The target is an Smr domain-containing protein from unclassified Chloroflexota.

Target sequence: MRRKQRSKTLPSVIRTGIYSSESAGLELDLHRLTIDEALPKVDQFLYDAYVSRVYSVRIVHGKGTGVLRSAVRGYLPQHHLVKSFRLAGREEGGVGVTIVKLVDK

Starting antibody Fv, numbered sequentially along each chain: VH: EVQLVESGGGLVQPGGSLRLSCAASGFTISDYKIHWVRQAPGKGLEWVASINIRFGITYYADSVKGRFTISADTSKNTAYLQMNSLRAEDTAVYYCARSEKNLRLDYWGQGTLVTVSS VL: DIQMTQSPSSLSASVGDRVTITCRASQSIVEFLAWYQQKPGKAPKLLIYSADTLQSGVPSRFSGSRSGTDFTLTISSLQPEDFATYYCQQSGGSKWTFGQGTKVEIK

Predicted starting complex, target first:
Amino acid sequence: MRRKQRSKTLPSVIRTGIYSSESAGLELDLHRLTIDEALPKVDQFLYDAYVSRVYSVRIVHGKGTGVLRSAVRGYLPQHHLVKSFRLAGREEGGVGVTIVKLVDK
Amino acid sequence: EVQLVESGGGLVQPGGSLRLSCAASGFTISDYKIHWVRQAPGKGLEWVASINIRFGITYYADSVKGRFTISADTSKNTAYLQMNSLRAEDTAVYYCARSEKNLRLDYWGQGTLVTVSS
Amino acid sequence: DIQMTQSPSSLSASVGDRVTITCRASQSIVEFLAWYQQKPGKAPKLLIYSADTLQSGVPSRFSGSRSGTDFTLTISSLQPEDFATYYCQQSGGSKWTFGQGTKVEIK
């Protein structure tokens, strides 16, 4: 396909085609988990990330039927350390991933 | 009027079990977290356990983990603390309290006394 | 686990005095700290939450402040009914913890 000149191979912020760096973040993979298994892990993962001073993390819930995605995203506003969250962009893993920003002070 | 009423305290031998109840009225417990906080005679407050009922998320103090289980029955608007393998150090008044997220414990019950003694 | 170091353990003061009680968290808890008052034989009563927000119905002589991981409860003019034990409590972590308590005795 077209080389992603502005979808970020490089300098990066704006709108290039490069992923925002995932190397500074932690990732939690929820595949194959039920909601009852997943939500406690999400909750603890956010605490662990905060303690590790990692304020941008990825939660991989998959696309599937959307049930796990909806459950995770319905829970996130209830966590006091969550500043904001969004679905990942195409170059960040797509709609099977939610990116979570934590309070940093 | 928001109320929490603990019950089920009493005298129990070491190694025994007891289940405490926290009956809530004036609010729906699944909209809040419910906590157990205990206070040994003449001592300070110690947080014991919490449950986010809507999402099924629980945490425990290290001193009780593996021995105590917090749960809830939303149809009875009641939370519970199942206490197993009780020790003399578990002797305390046990309070239940609610929180909205992680902000504050704004309403507390009157407490129920648990005495673990031979 | 986040430890809360509360000081002093006790104090004696006269009606009208300014009283200050401090708590230090062993790590960042953001603003997630509350202060409680407890009188003998009673359940604790919430005074301050989110470090500096006064609970509804609590007299304005009570105030809270934060500097980093250091938190302070101030009673600007001590009243006879303020004789009690005071606790800080952090809710920033997954497990909650209380400070050891400060007994305030009125002379």
């Amino acid at each position: 396909m077209r080389r992603k000149q502005r979808s970020k191979t490089l300098p990066s912020v704006i709108r290039t085609g490069i992923y925002s760096s995932e190397s500074a973040g932690l990732e939690l993979d929820l595949h194959r988990l039920t909601i009852d298994e997943a939500l406690p892990k999400v909750d603890q993962f956010l605490y662990d990330a905060y303690v590790s001073r990692v304020y941008s993390v990825r939660i991989v819930h998959g696309k599937g039927t959307g049930v796990l995605r909806s459950a995770v995203r319905g829970y996130l506003p209830q966590h006091h350390l969550v500043k904001s969250f969004r679905l990942a962009g195409r170059e960040e893993g797509g709609v099977g991933v939610t990116i979570v920003k934590l309070v940093d002070k | 009027e928001v109320q929490l009423v603990e019950s089920g305290g009493g005298l129990v031998q070491p190694g025994g079990s007891l289940r405490l109840s926290c009956a809530a009225s004036g609010f729906t417990i699944s909209d809040y977290k419910i906590h157990w906080v205990r206070q040994a005679p003449g001592k300070g407050l110690e947080w014991v356990a919490s449950i986010n009922i809507r999402f099924g998320i629980t945490y425990y103090a290290d001193s009780v983990k593996g021995r105590f289980t917090i749960s809830a029955d939303t149809s009875k608007n009641t939370a519970y603390l199942q206490m197993n393998s009780l020790r003399a150090e578990d002797t305390a008044v046990y309070y239940c309290a609610r929180s909205e997220k992680n902000l504050r414990l704004d309403y507390w019950g009157q407490g129920t006394l648990v005495t673990v003694s031979s | 686990d986040i430890q809360m170091t509360q000081s002093p353990s006790s104090l004696s003061a006269s009606v009208g005095d300014r009283v200050t009680i401090t708590c230090r968290a062993s790590q960042s808890i953001v603003e997630f700290l509350a202060w409680y008052q407890q009188k003998p034989g009673k359940a604790p009563k919430l005074l301050i939450y989110s470090a500096d927000t006064l609970q509804s119905g609590v007299p304005s002589r009570f105030s809270g402040s934060r500097s980093g991981t250091d938190f302070t409860l101030t009673i600007s003019s001590l009243q006879p009914e303020d004789f009690a034990t005071y606790y800080c409590q952090q809710s920033g972590g997954s497990k909650w913890t209380f400070g050891q308590g400060t007994k305030v005795e009125i002379k």

All structures and binding outcomes here are computed predictions, and none comes from an experiment.

## Step 1: Light-chain 94

Light-chain S94 rests against target Y47. What does S94->D do?

Result: The substitution is predicted to impair binding severely, and no reliable pose emerges. The new negative charge may be repelled by nearby target D43. The starting design remains the template, the best design so far.

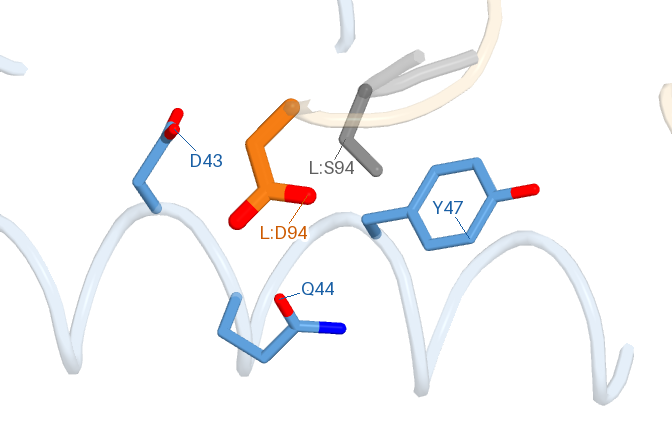
Light-chain S94->D near target D43, Q44 and Y47, with the old side chain gray, the new one orange and target residues blue. Each close-up shows one of several predicted models, with close polar atoms joined by dashes; the text counts only contacts that most of the models share.

## Step 2: Heavy-chain 59

Heavy-chain Y59 lies against target D43 and hydrogen-bonds to it. How does Y59->A fare?

Result: The variant underperforms badly in silico, with no trustworthy pose. Alanine has neither the ring nor the hydroxyl, so it probably cannot hold D43.

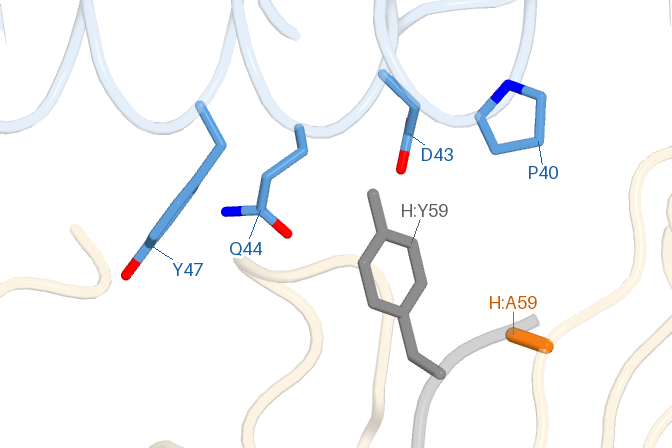
Heavy-chain Y59->A with target P40, D43, Q44 and Y47.

## Step 3: Heavy-chain 56 and 57

Heavy-chain G56 grazes target P40, while heavy-chain I57 sits against target L39, P40, D43 and Y75. What follows from G56->L with I57->V?

Result: The modelled interface deteriorates. L56 still only grazes P40 and V57 loses it, although light-chain S91 gains a backbone hydrogen bond to target H80. The loop may need glycine's flexibility, but the two substitutions are not tested separately.

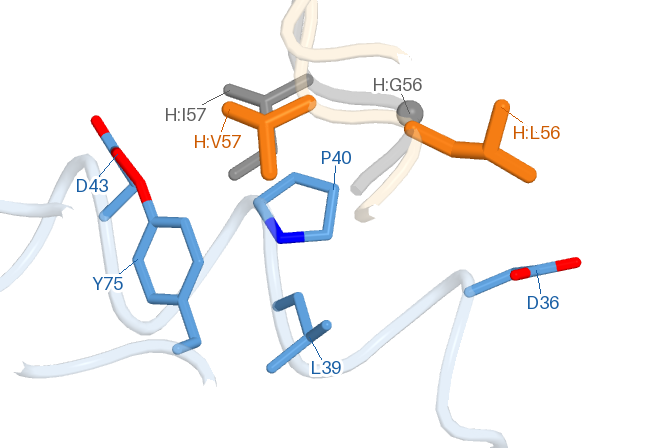
Heavy-chain G56->L and I57->V with target D36, L39, P40, D43 and Y75.

## Step 4: Heavy-chain 55, 59 and 102

Heavy-chain F55 contacts target L39, Y75 and Q78, heavy-chain Y59 holds target D43, and heavy-chain N102 hydrogen-bonds to target Y47 and H80. What about F55->P, Y59->R and N102->I together?

Result: The predicted effect is strongly negative, and the pose is uncertain. Two aromatic rings and a polar amide disappear at once, so no single loss can be blamed.

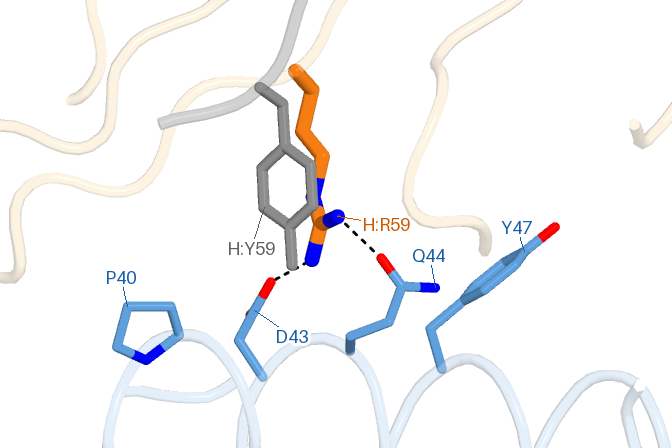
Heavy-chain Y59->R with target P40, D43, Q44 and Y47.

## Step 5: Light-chain 32

Light-chain F32 leans on target H80. What happens with F32->Y?

Result: The change is computed to be highly unfavorable, leaving no dependable pose. Tyrosine adds only a hydroxyl, which may lack room or a hydrogen-bonding partner here.

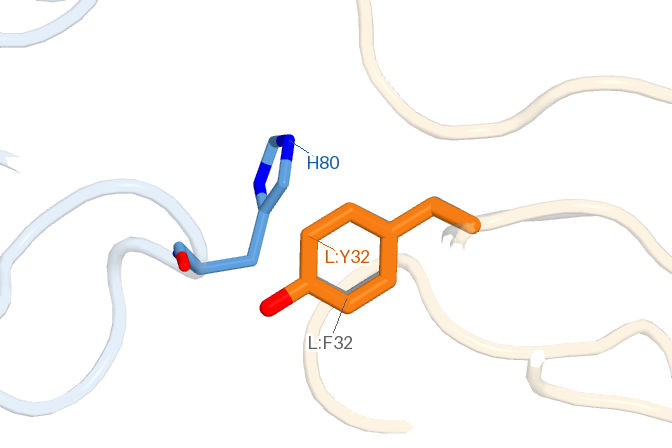
Light-chain F32->Y beside target H80, overlaid on the template's pose.

## Step 6: Light-chain 30 and 32

Light-chain V30 meets target Y50, and light-chain F32 meets target H80. How do V30->I and F32->L compare?

Result: Predicted binding is about the same, and the template stays. I30 lightly brushes target Y50, H80, L81, V103 and K105. L32 keeps the H80 contact, suggesting that a nonpolar side chain can serve there without a ring.

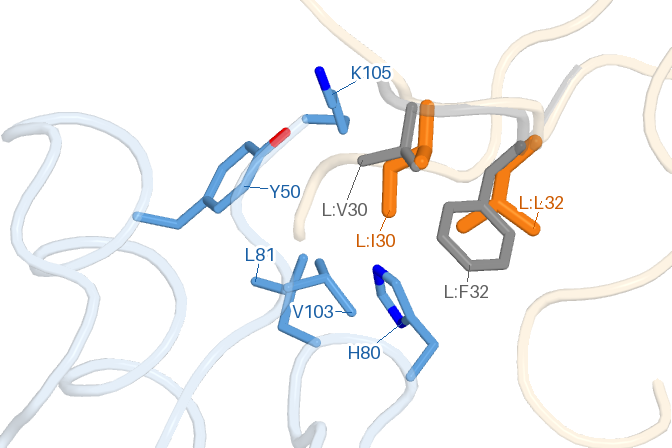
Light-chain V30->I and F32->L with target Y50, H80, L81, V103 and K105.

## Step 7: Heavy-chain 57 and 102, light-chain 94

Heavy-chain I57 covers target L39, P40, D43 and Y75, heavy-chain N102 bonds to target Y47 and H80, and light-chain S94 touches Y47. What comes of I57->K, N102->T and S94->V?

Result: The modelled interface deteriorates sharply, with no credible pose. A charge on a largely hydrophobic patch could be costly, as could losing the amide, but the causes cannot be separated.

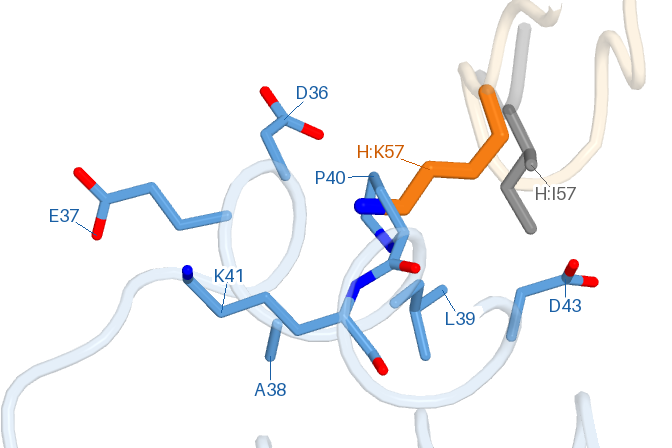
Heavy-chain I57->K near target D36, L39, P40 and D43, overlaid on the template's pose.

## Step 8: Heavy-chain 101, light-chain 32 and 93

Heavy-chain K101 skims target P77 and Q78, light-chain F32 contacts target H80, and light-chain G93 skims target Y47. What is the effect of K101->R, F32->I and G93->E?

Result: The trio is predicted to impair binding greatly and cannot be placed with confidence. Glutamate may crowd the space that glycine leaves, though either other substitution could be responsible.

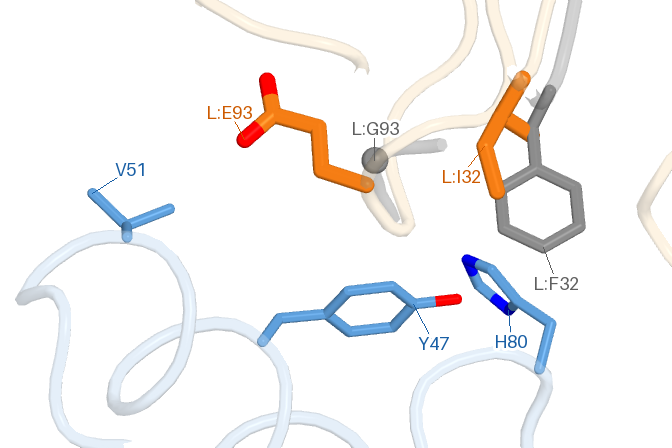
Light-chain F32->I and G93->E with target Y47, V51 and H80, overlaid on the template's pose.

## Step 9: Heavy-chain 55, light-chain 30

Heavy-chain F55 lies on target L39, Y75 and Q78, and light-chain V30 on target Y50. How does the pair F55->L and V30->L perform?

Result: It underperforms by a wide margin in silico and yields no reliable pose. Both positions stay hydrophobic, so shape probably matters at one or both.

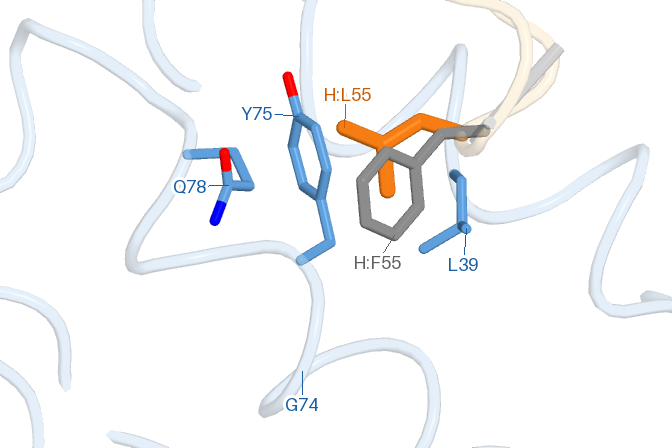
Heavy-chain F55->L with target L39, G74, Y75 and Q78, overlaid on the template's pose.

## Step 10: Light-chain 94

Light-chain S94 still rests against target Y47. What does S94->N do?

Result: The substitution is predicted to improve binding and joins the template. N94 hydrogen-bonds to target Q44, and light-chain I2 now contacts Y47, while heavy-chain I57 loses target P40. Asparagine is about the size of aspartate but is neutral and can donate hydrogen bonds, which likely suits the neighborhood of target D43.

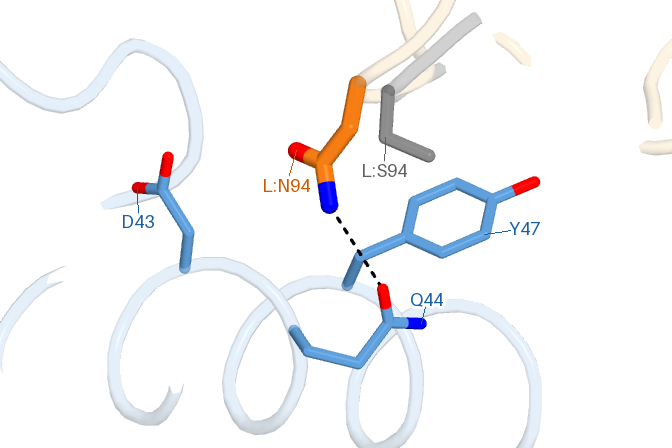
Light-chain S94->N with target D43, Q44 and Y47.

## Step 11: Light-chain 28 and 91

In this template, light-chain S28 only brushes target Y50, and light-chain S91 only brushes target H80. What follows from S28->L with S91->Y?

Result: The modelled interface improves, and both substitutions carry forward. L28 settles against target V51, while Y91 makes no lasting contact. Heavy-chain I57 and Y59 pick up target P40, and heavy-chain K101 reaches H80. Lost are Y59's packing with target D43, heavy-chain N102's bond to H80 and light-chain I2's contact with target Y47. The hydrophobic pairing with V51 may help, but it is not isolated.

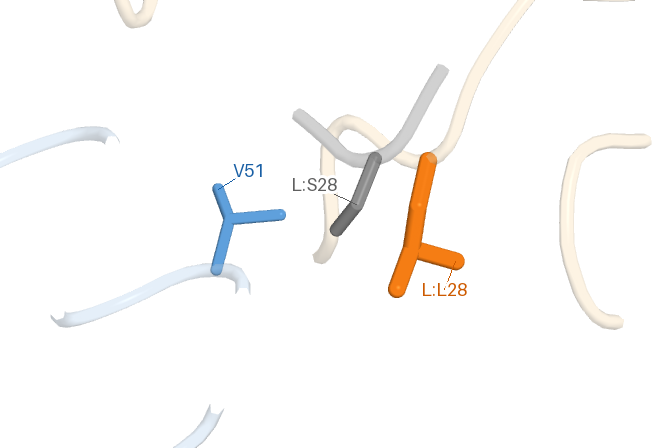
Light-chain S28->L beside target V51, with the old binder overlaid on the new pose.

## Step 12: Heavy-chain 102, light-chain 28 and 94

Heavy-chain N102 now grazes target H80, light-chain L28 contacts target V51, and light-chain N94 hydrogen-bonds to target Q44 and the backbone of target P40. What about N102->A, L28->S and N94->Q?

Result: The combination is computed to be very unfavorable. The pose shifts, and A102 has no steady partner. S28 hydrogen-bonds to target Y50, while Q94 bonds to Q44 and touches target Y47. Both L28's and light-chain V30's contacts with V51 are gone, and the new hydrogen bonds may not make up for that hydrophobic loss.

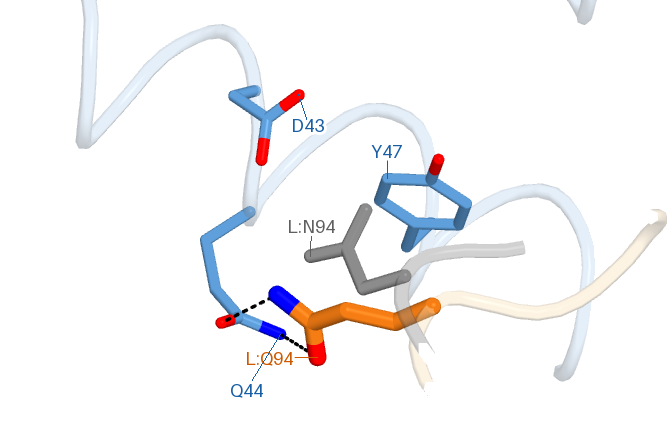
Light-chain N94->Q with target D43, Q44 and Y47, with the old binder overlaid on the new pose.

## Step 13: Heavy-chain 57, light-chain 31 and 91

Heavy-chain I57 contacts target L39, P40 and Y75, light-chain E31 lies against and hydrogen-bonds to target Y50, and light-chain Y91 has no steady partner. How do I57->V, E31->D and Y91->S fare?

Result: The variant outperforms in silico and becomes the template. V57 keeps L39 and Y75, D31 forms a salt bridge with target K105, and S91 grazes target H80. The three contacts lost in step 11 return, while heavy-chain Y59 leaves P40 and heavy-chain K101 and L103 leave H80. The salt bridge plausibly contributes, though credit cannot be divided. Tyrosine at 91 appears dispensable, and V57's presence here points toward G56->L as the problem in step 3.

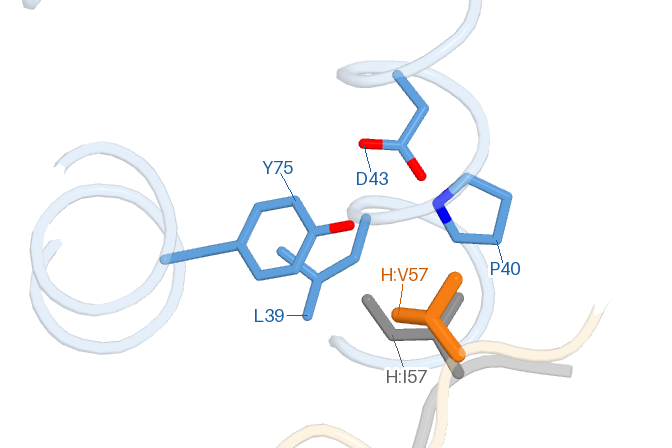
Heavy-chain I57->V with target L39, P40, D43 and Y75.

## Step 14: Heavy-chain 54

Heavy-chain R54 makes glancing contact with target Q78. What does R54->N do?

Result: The predicted effect is negative. N54 has no lasting contact with the target. So faint a lost contact hardly explains the outcome, though arginine's reach or charge may matter.

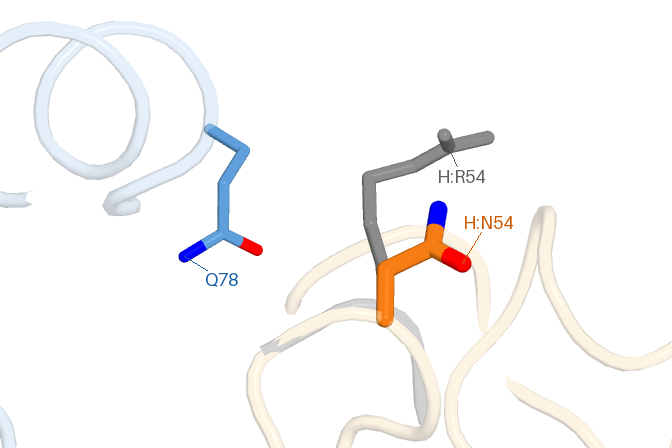
Heavy-chain R54->N near target Q78.

## Step 15: Heavy-chain 55

Heavy-chain F55 spans target L39, G74, Y75 and Q78. What happens with F55->M?

Result: The substitution is predicted to impair binding heavily. M55 keeps only L39 and Y75, and light-chain L28 loses target V51. A broad, rigid ring probably covers this helical surface better than a flexible chain.

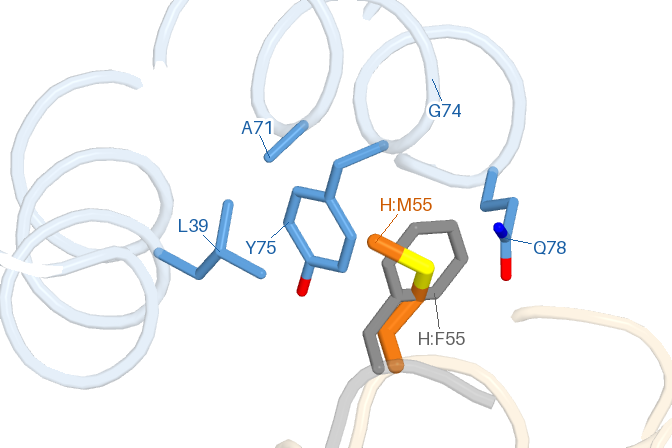
Heavy-chain F55->M with target L39, A71, G74, Y75 and Q78.

## What the target wants

The best design comes from step 13 and carries heavy-chain I57->V with light-chain S28->L, E31->D and S94->N. It far outperforms the start in silico, and its interface is modelled with confidence.

Final sequence: VH: EVQLVESGGGLVQPGGSLRLSCAASGFTISDYKIHWVRQAPGKGLEWVASINIRFGVTYYADSVKGRFTISADTSKNTAYLQMNSLRAEDTAVYYCARSEKNLRLDYWGQGTLVTVSS VL: DIQMTQSPSSLSASVGDRVTITCRASQLIVDFLAWYQQKPGKAPKLLIYSADTLQSGVPSRFSGSRSGTDFTLTISSLQPEDFATYYCQQSGGNKWTFGQGTKVEIK

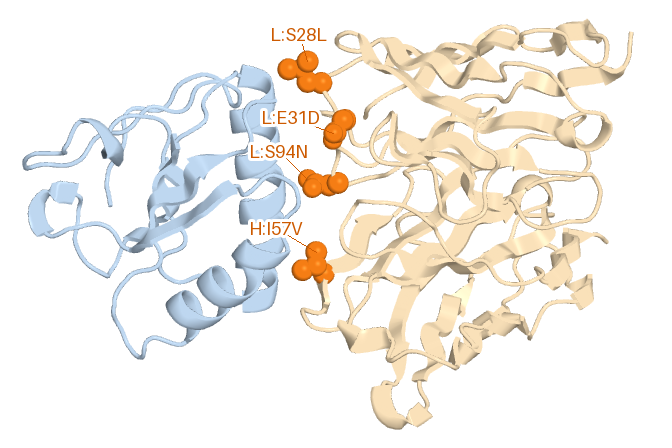
The final complex, with the target pale blue, the binder pale orange and side chains that differ from the start as orange spheres.

On the heavy chain, the predictions favor phenylalanine at 55 and a small branched hydrophobe at 57 over target L39 and Y75, plus tyrosine at 59 to hydrogen-bond with target D43. They favor keeping R54 and, less certainly, G56, K101 beside target P77 and Q78, and N102 bonded to target H80.

On the light chain, they favor nonpolar side chains at 28 and 30 against target Y50 and V51, aspartate at 31 facing target K105, and a neutral asparagine at 94 for target Q44. Target H80 is met by phenylalanine, or possibly leucine, at 32 and by the backbone of G92, while I2, Q27 and the backbone of L28 engage target Y47.

The clearest things to avoid, by these predictions, are a negative charge at light-chain 94, an added hydroxyl at light-chain 32, and the loss of either aromatic ring at heavy-chain 55 or 59.